The target is an anti-sigma factor antagonist from Cyanophyceae.

Target sequence: MPPIATNSIVKVVRPSDSLNGNKINSFLKEVSEAISTETKAVLINLQDVIFMDSSGLGAIVSAFKTVCSVGVRFAICSINDQVKMLFELTGMDQVFDIFADQDEFVSKVLLS

Starting nanobody, numbered sequentially along the chain: EVQLVESGGGLVQAGGSLRLSCVASGIILSGDPLAWYRQPPGNERDWVATIIEGLIFEADSVKGRFTVSRDNAKNTLYLQMNSLEPEDTATYYCWDLQDDIWGQGTLVTVSS

A model of the two together, with the target as the first chain:
Amino acid sequence: MPPIATNSIVKVVRPSDSLNGNKINSFLKEVSEAISTETKAVLINLQDVIFMDSSGLGAIVSAFKTVCSVGVRFAICSINDQVKMLFELTGMDQVFDIFADQDEFVSKVLLS
Amino acid sequence: EVQLVESGGGLVQAGGSLRLSCVASGIILSGDPLAWYRQPPGNERDWVATIIEGLIFEADSVKGRFTVSRDNAKNTLYLQMNSLEPEDTATYYCWDLQDDIWGQGTLVTVSS
């Protein structure tokens, strides 16, 4: 099997059905642990997140801060209408790279 | 009762600068996601900037010209507006995402 181009190595983090309380700490730890010398992107897959409040948004922004601080690409996919509205109200829809789902991210970012 | 009060608006010539303040009472703003919006005459409210998790995000139309800061001791959010243009004429509002509270707004008029 030929070597895979190192500039396209992606780590996926998929938090559970809510992002609050102790789940925030677990999520941020998982994001931090996803970063290695070979990591080129971190994709946050929110398909299991049904509802997000301000604390959950804060967690996403903290992950963004961590990932971008080391020069790694940050992306989000699979947001529902409630999360989309929260992003729009805070302007985060203009900040985050958001994909419809993980397949779209792979096709547009990895295979392009 | 929880209140946000904007101040510092006024008439300024194009190329000038103005500093807006948003003072909170009845809540402590420390750590809250906070945003600035503006409503040009006869138009809808537009997102201007957000401060969240110690990061500042700005709309493209104001990037490089506006600066957001927070003074937790004074329970105050600031918007420093430089290189003002007539298109910046609007009523400026601050918004606390966590409590879903808006101020009454402060008018900024930029003359040519």

All structures and effects described here come from computational prediction, and none has been confirmed by experiment.

The starting nanobody is the initial reference, and the first mutant changes its CDR2, with E to L at position 53 and L to Q at position 55. It ranks worse. Binder E53 lies against target G58 and V61, hydrogen bonds to target S62 and bonds through its backbone to target K65, whereas leucine keeps only the G58 contact. Binder Q55 still meets target K65 and adds V61, so the loss of the glutamate seems the likelier cause.

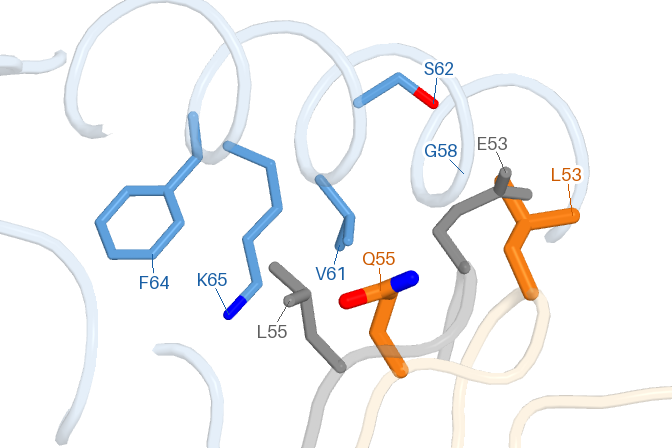
E to L at position 53 and L to Q at position 55 near target G58, S62 and K65, with old side chains gray, new ones orange and target residues blue. The close-ups each come from a single predicted structure, whose polar contacts are dashed; a bond that most other predictions lack is treated as absent in the text.

The next mutant has T to Y at position 50, L to W at position 55 and F to L at position 57. Predicted affinity falls sharply, and no reliable complex emerges. In the reference, binder T50 hydrogen bonds to the backbone of target T90, while binder F57 covers target V61, F64, M92 and V95. Tyrosine may crowd the first site and leucine may underfill the second.

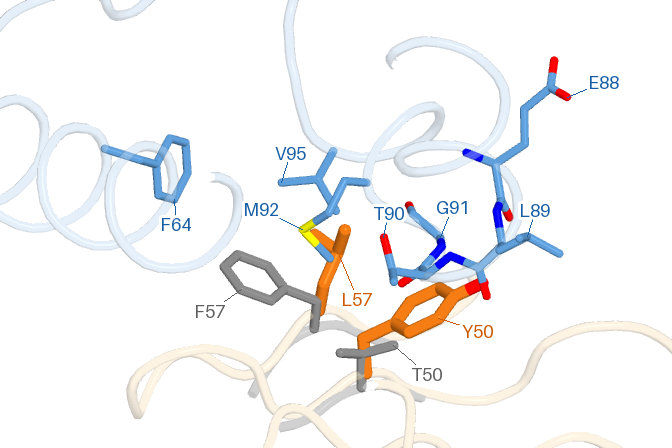
F to L at position 57 and T to Y at position 50, overlaid on the reference pose near target F64, T90 and M92.

With P to N at position 33, I to V at position 52 and L to E at position 55, the mutant comes out behind in the prediction. The contacts do not explain this well. Binder N33, in CDR1, gains a hydrogen bond to the backbone of target S54, binder V52 still reaches target L57 and V61, and binder E55 forms a salt bridge with target K65. Only the contact between binder E53 and target V61 disappears.

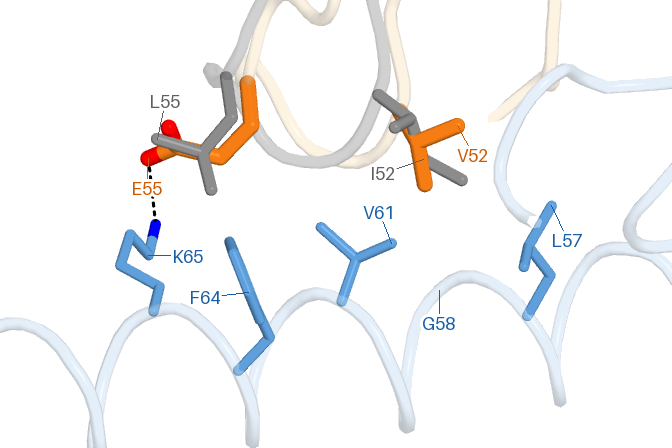
I to V at position 52 and L to E at position 55, beside target L57, V61 and K65.

Changing I to N at position 52, E to L at position 53 and F to W at position 57 gives a mutant that ranks far worse. Its placement on the target is uncertain. Binder I52 normally rests on target L57 and V61, a nonpolar surface that probably suits asparagine poorly, though the lost glutamate and the larger ring could also contribute.

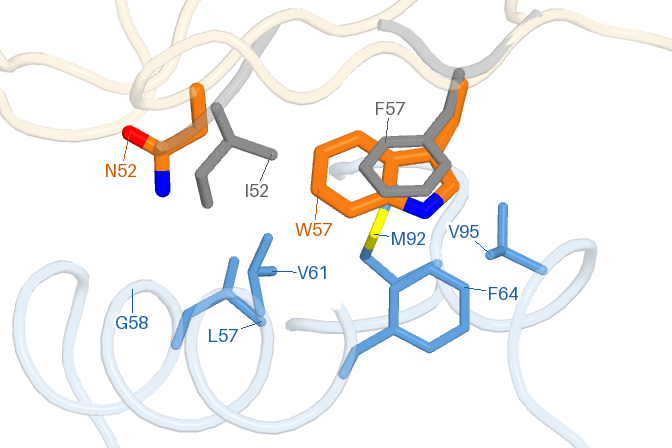
F to W at position 57 and I to N at position 52, overlaid on the reference pose near target L57, V61 and F64.

Another mutant pairs E to Q at position 53 with F to Y at position 57, and comes out far behind in the prediction. Binder Q53 stays against target G58 and V61 but lacks the hydrogen bonds to S62 and K65, and binder T50 loses target M92. Binder Y57 meets the same hydrophobic residues as phenylalanine. Burying its hydroxyl there may be costly, as may removing the charge at position 53.

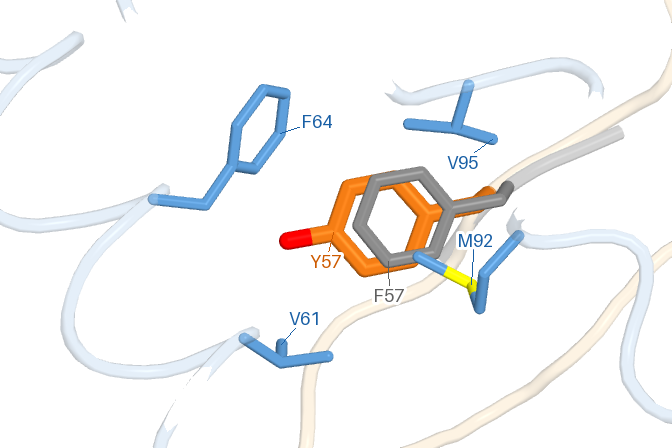
F to Y at position 57, among target V61, F64, M92 and V95.

For P to M at position 33, L to I at position 55 and L to E at position 97, predicted affinity falls steeply. Binder M33 settles against target S54 and L57, and binder I55 adds target V61. In CDR3, however, the leucine that lay against target S54, L86 and T90 gives way to a glutamate that only grazes S54 and L86. A charge beside target L86 plausibly outweighs the added contacts.

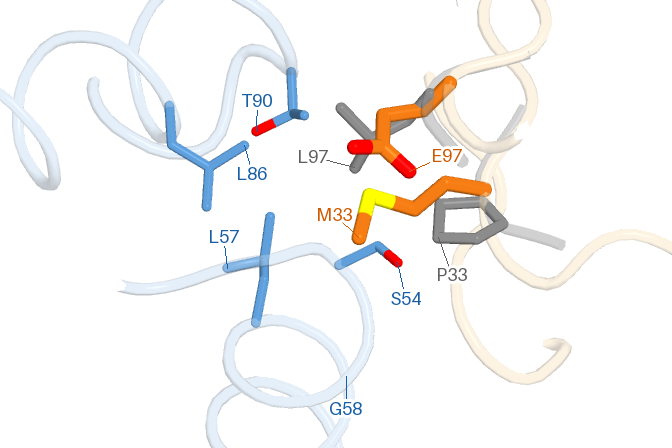
L to E at position 97 and P to M at position 33, near target S54, L57 and L86.

The mutant combining E to Q at position 53, W to S at position 95 and Q to L at position 98 ranks worse. Binder W95 lies across target L89 and T90, and serine makes no lasting contact in its place. Binder framework residue W47 also loses its hold on target T90. Although binder Q53 bonds to target S62 and binder L98 meets target S54, these apparently do not make up for the missing ring and charge.

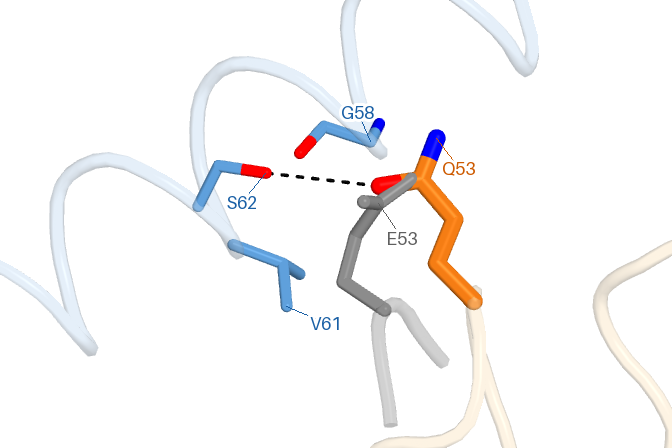
E to Q at position 53, beside target G58, V61 and S62.

Next come T to I at position 50 and L to G at position 55. This mutant comes out far behind in the prediction, with no dependable binding pose. Isoleucine lacks the hydroxyl that threonine can offer to the backbone of target T90, and glycine has no side chain to lay against target K65. Either loss could matter.

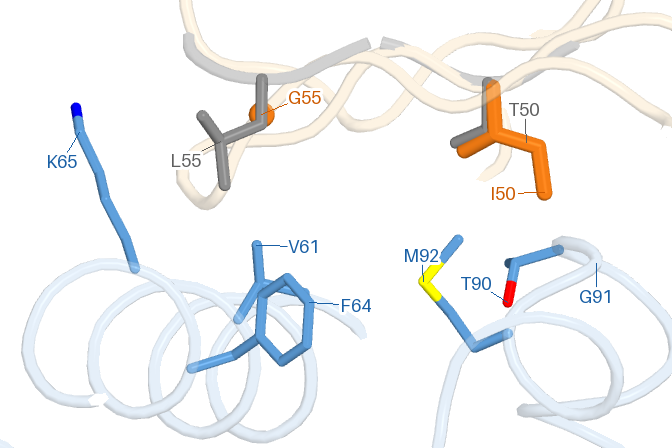
T to I at position 50 and L to G at position 55, overlaid on the reference pose near target K65, T90 and M92.

A mutant with I to V at position 52, L to Q at position 97 and Q to M at position 98 ranks far worse. The modelled complex is too uncertain to show new contacts. Judging from the reference, valine offers less bulk to target L57 and V61, while glutamine puts a polar group where leucine met target L86.

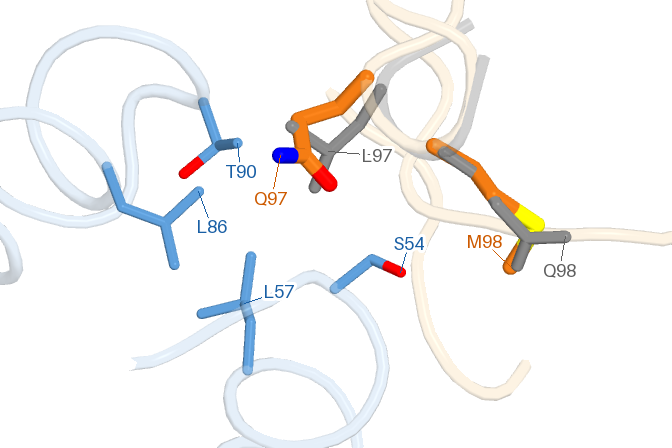
L to Q at position 97 and Q to M at position 98, with target S54, L86 and T90.

Predicted affinity for the mutant with E to F at position 53, L to W at position 55 and F to I at position 57 falls. Binder F53 touches target S55 and G58 without the glutamate's hydrogen bonds, although binder W55 picks up a bond to target S62. Binder I57 no longer reaches target F64, and binder L97 slips off target S54 and T90. The new rings may be poor compensation for the lost acid and the aromatic contact with target F64.

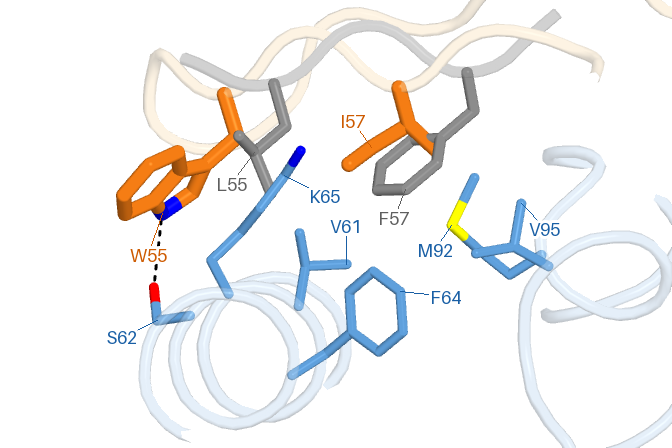
F to I at position 57 and L to W at position 55, near target S62, F64 and K65.

The following mutant carries I to M at position 52, E to I at position 53 and F to T at position 57. It ranks far worse. Binder M52 adds target M92, but binder I53 only brushes target V61, and binder T57 gives up target V61 and F64. The hydrogen bond from binder W47 to target T90 also goes. Threonine is probably too small and polar for this hydrophobic patch, though its effect is not isolated.

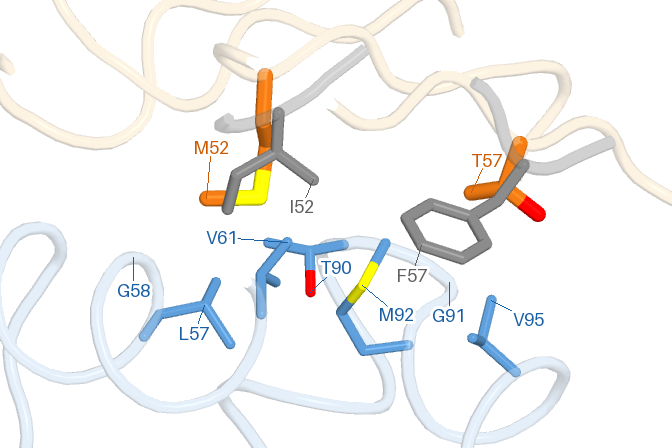
F to T at position 57 and I to M at position 52, near target L57, V61, M92 and V95.

With E to D at position 53, L to A at position 55 and L to F at position 97, predicted affinity is essentially unchanged, and the reference stays. Binder D53 keeps the backbone hydrogen bond to target K65 and adds a salt bridge to it, while losing target S62. Binder A55 still touches target K65, and binder F97 meets target S54 and L86. Keeping an acid at 53 and a hydrophobic residue at 97 may be why this combination is tolerated.

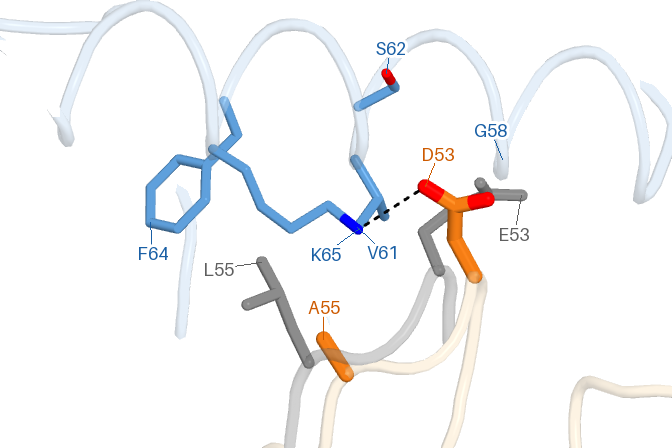
E to D at position 53 and L to A at position 55, beside target V61, S62 and K65.

Changing E to Y at position 53, L to A at position 55 and E to A at position 58 leaves the mutant behind in the prediction. Binder Y53 retains only target G58, and binder position 58 has no stable contact before or after. Since the previous mutant tolerates alanine at 55, suspicion falls mainly on the loss of the acid at 53.

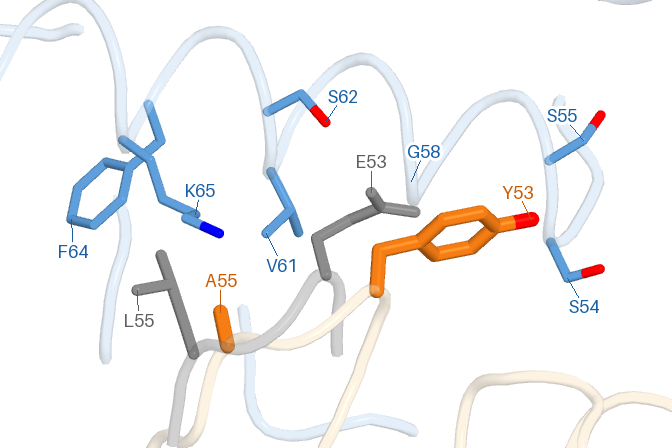
E to Y at position 53 and L to A at position 55, near target G58, S62 and K65.

When T to Y at position 50 is paired with L to I at position 55, predicted affinity falls a long way. The nanobody adopts a different pose, in which binder Y50 bonds to the backbone of target T90 and touches M92, while binder I55 loses steady contact with the target. The shift suggests that the original arrangement has no room for a ring at position 50.

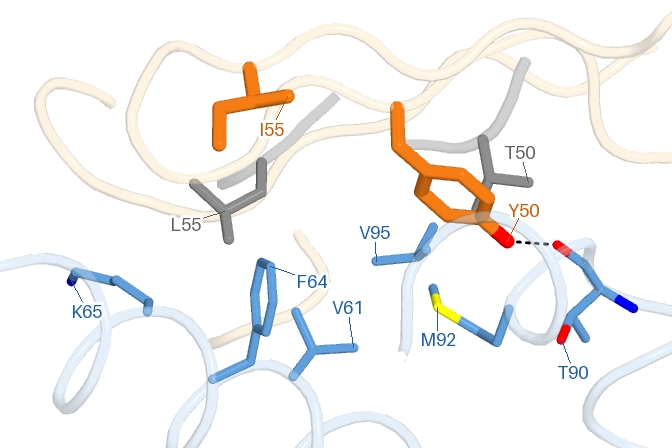
T to Y at position 50 and L to I at position 55, with target K65, T90 and M92.

The mutant with T to L at position 50 and I to S at position 52 ranks worse. Binder L50 touches target M92 but loses the hydrogen bond to T90, and binder S52 keeps target V61 but not L57. CDR3 loosens too, with binder W95 leaving target T90 and binder L97 leaving target S54 and L86. The original CDR2 pair may therefore help seat the neighboring loop.

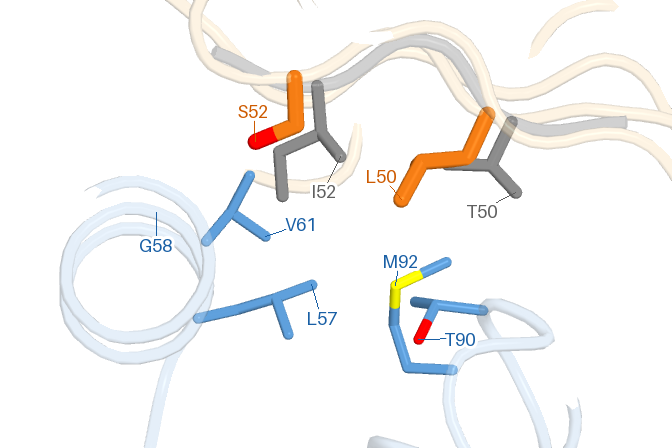
I to S at position 52 and T to L at position 50, near target L57, V61, T90 and M92.

A mutant bearing T to N at position 50 and W to L at position 95 comes out behind in the prediction. Binder N50 preserves the bond to the backbone of target T90 but loses M92, and binder L95 fails to replace the tryptophan on target L89 and T90. Binder I52 and L97 also shed contacts. The hydrogen bond seems insufficient without the packing around it.

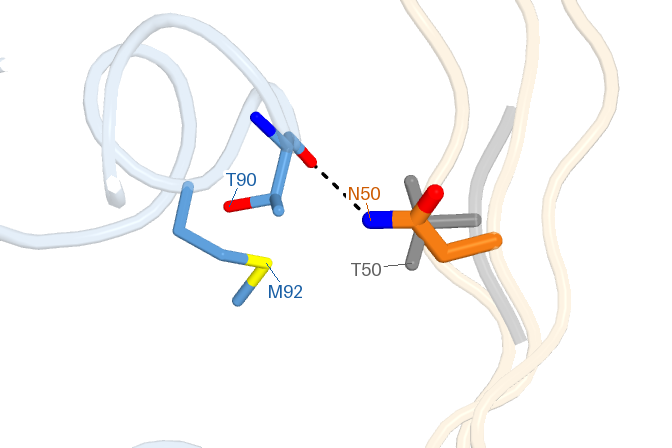
T to N at position 50, beside target T90 and M92.

The next mutant has P to I at position 33 and Q to D at position 98. Predicted affinity rises, and it becomes the reference. Both original residues only skim target S54. Now binder I33 rests against target S54 and L57, and binder D98 hydrogen bonds to target S54, while binder L97 loses target T90. A branched hydrocarbon suits the target's leucine and a carboxylate suits its serine, so either change, or both, could account for the gain.

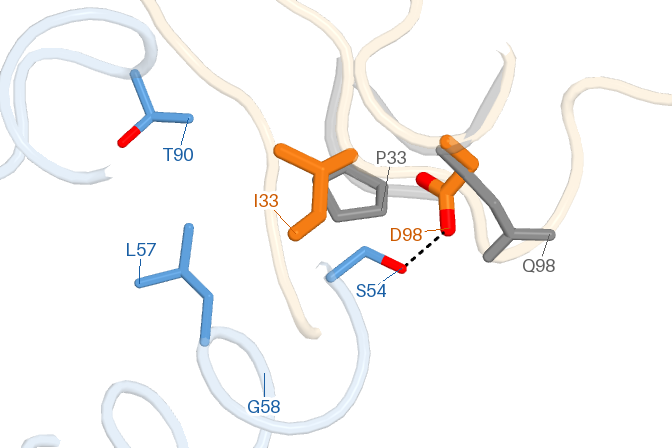
P to I at position 33 and Q to D at position 98, near target S54 and L57.

Built on this reference, a mutant with G to N at position 31, L to F at position 55 and I to G at position 56 ranks better, and these changes also carry forward. Binder F55 lies against target K65 as leucine did, and positions 31 and 56 make no stable contact before or after. Binder I52 trades target G58 for M92, binder F57 adds target K65, and binder E53 loses target V61 and its bond to S62. CDR2 may settle differently, but the contacts single out no cause.

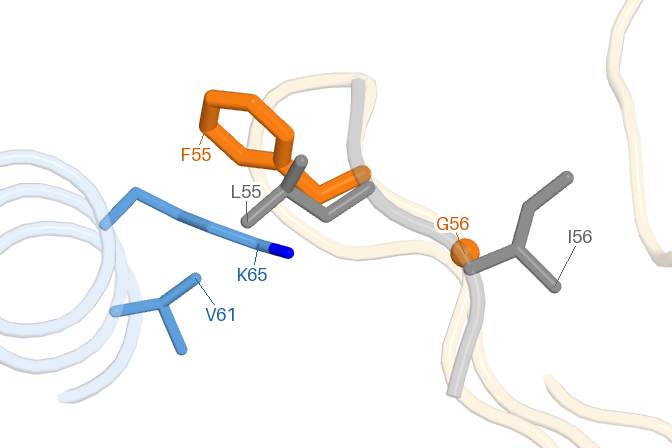
L to F at position 55 and I to G at position 56, with target V61 and K65.

Adding T to M at position 50, I to V at position 52 and L to Q at position 97 puts the mutant far behind the updated reference in the prediction. No trustworthy pose results. Methionine removes the hydroxyl beside target T90, valine trims the side chain facing target L57, V61 and M92, and glutamine brings polarity toward target L86. Any of these may contribute.

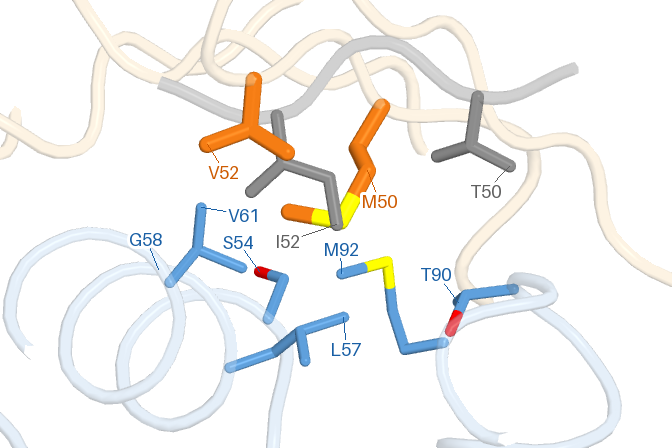
I to V at position 52 and T to M at position 50, with target L57, V61, T90 and M92.

The best design overall carries G to N at position 31, P to I at position 33, L to F at position 55, I to G at position 56 and Q to D at position 98. It ranks far better than the starting nanobody, and its interface is predicted with confidence.

Final sequence: EVQLVESGGGLVQAGGSLRLSCVASGIILSNDILAWYRQPPGNERDWVATIIEGFGFEADSVKGRFTVSRDNAKNTLYLQMNSLEPEDTATYYCWDLDDDIWGQGTLVTVSS

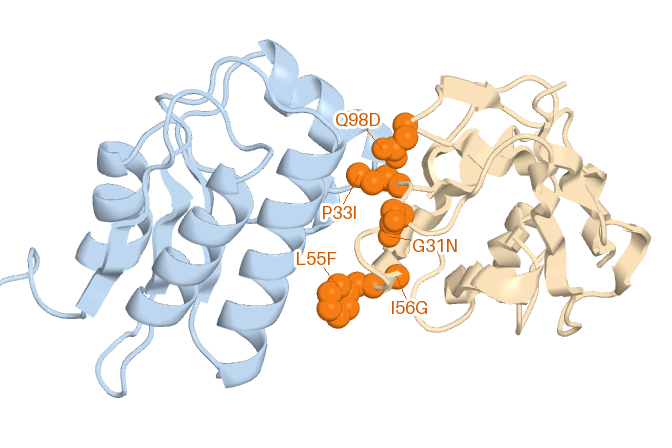
The whole final complex, with the target pale blue, the binder pale orange and side chains that differ from the start as orange spheres.

The predictions favor a binder that covers the target's hydrophobic helical surface, formed by L57, V61, F64, L86, L89, M92 and V95, and anchors itself with hydrogen bonds to the target backbone at L89 and T90. On the binder, Y37, W47 and the small T50 supply those bonds. The cover comes from isoleucine at 52, phenylalanine at 57, tryptophan at 95 and a hydrophobic residue, leucine or perhaps phenylalanine, at 97.

Near target S54 and L57, the predictions favor binder I33 together with D98. An acid is preferred at binder position 53, although its hydrogen bond to target S62 is dispensable. Binder position 55, facing target K65, seems more permissive, with phenylalanine favored in combination with binder N31 and G56.

The binder changes to avoid are larger residues at 50, polar ones at 52 or 97, neutral ones at 53, smaller ones at 95 and replacements of F57. Because every mutant combines several changes, these preferences are inferences from recurring patterns in the predictions.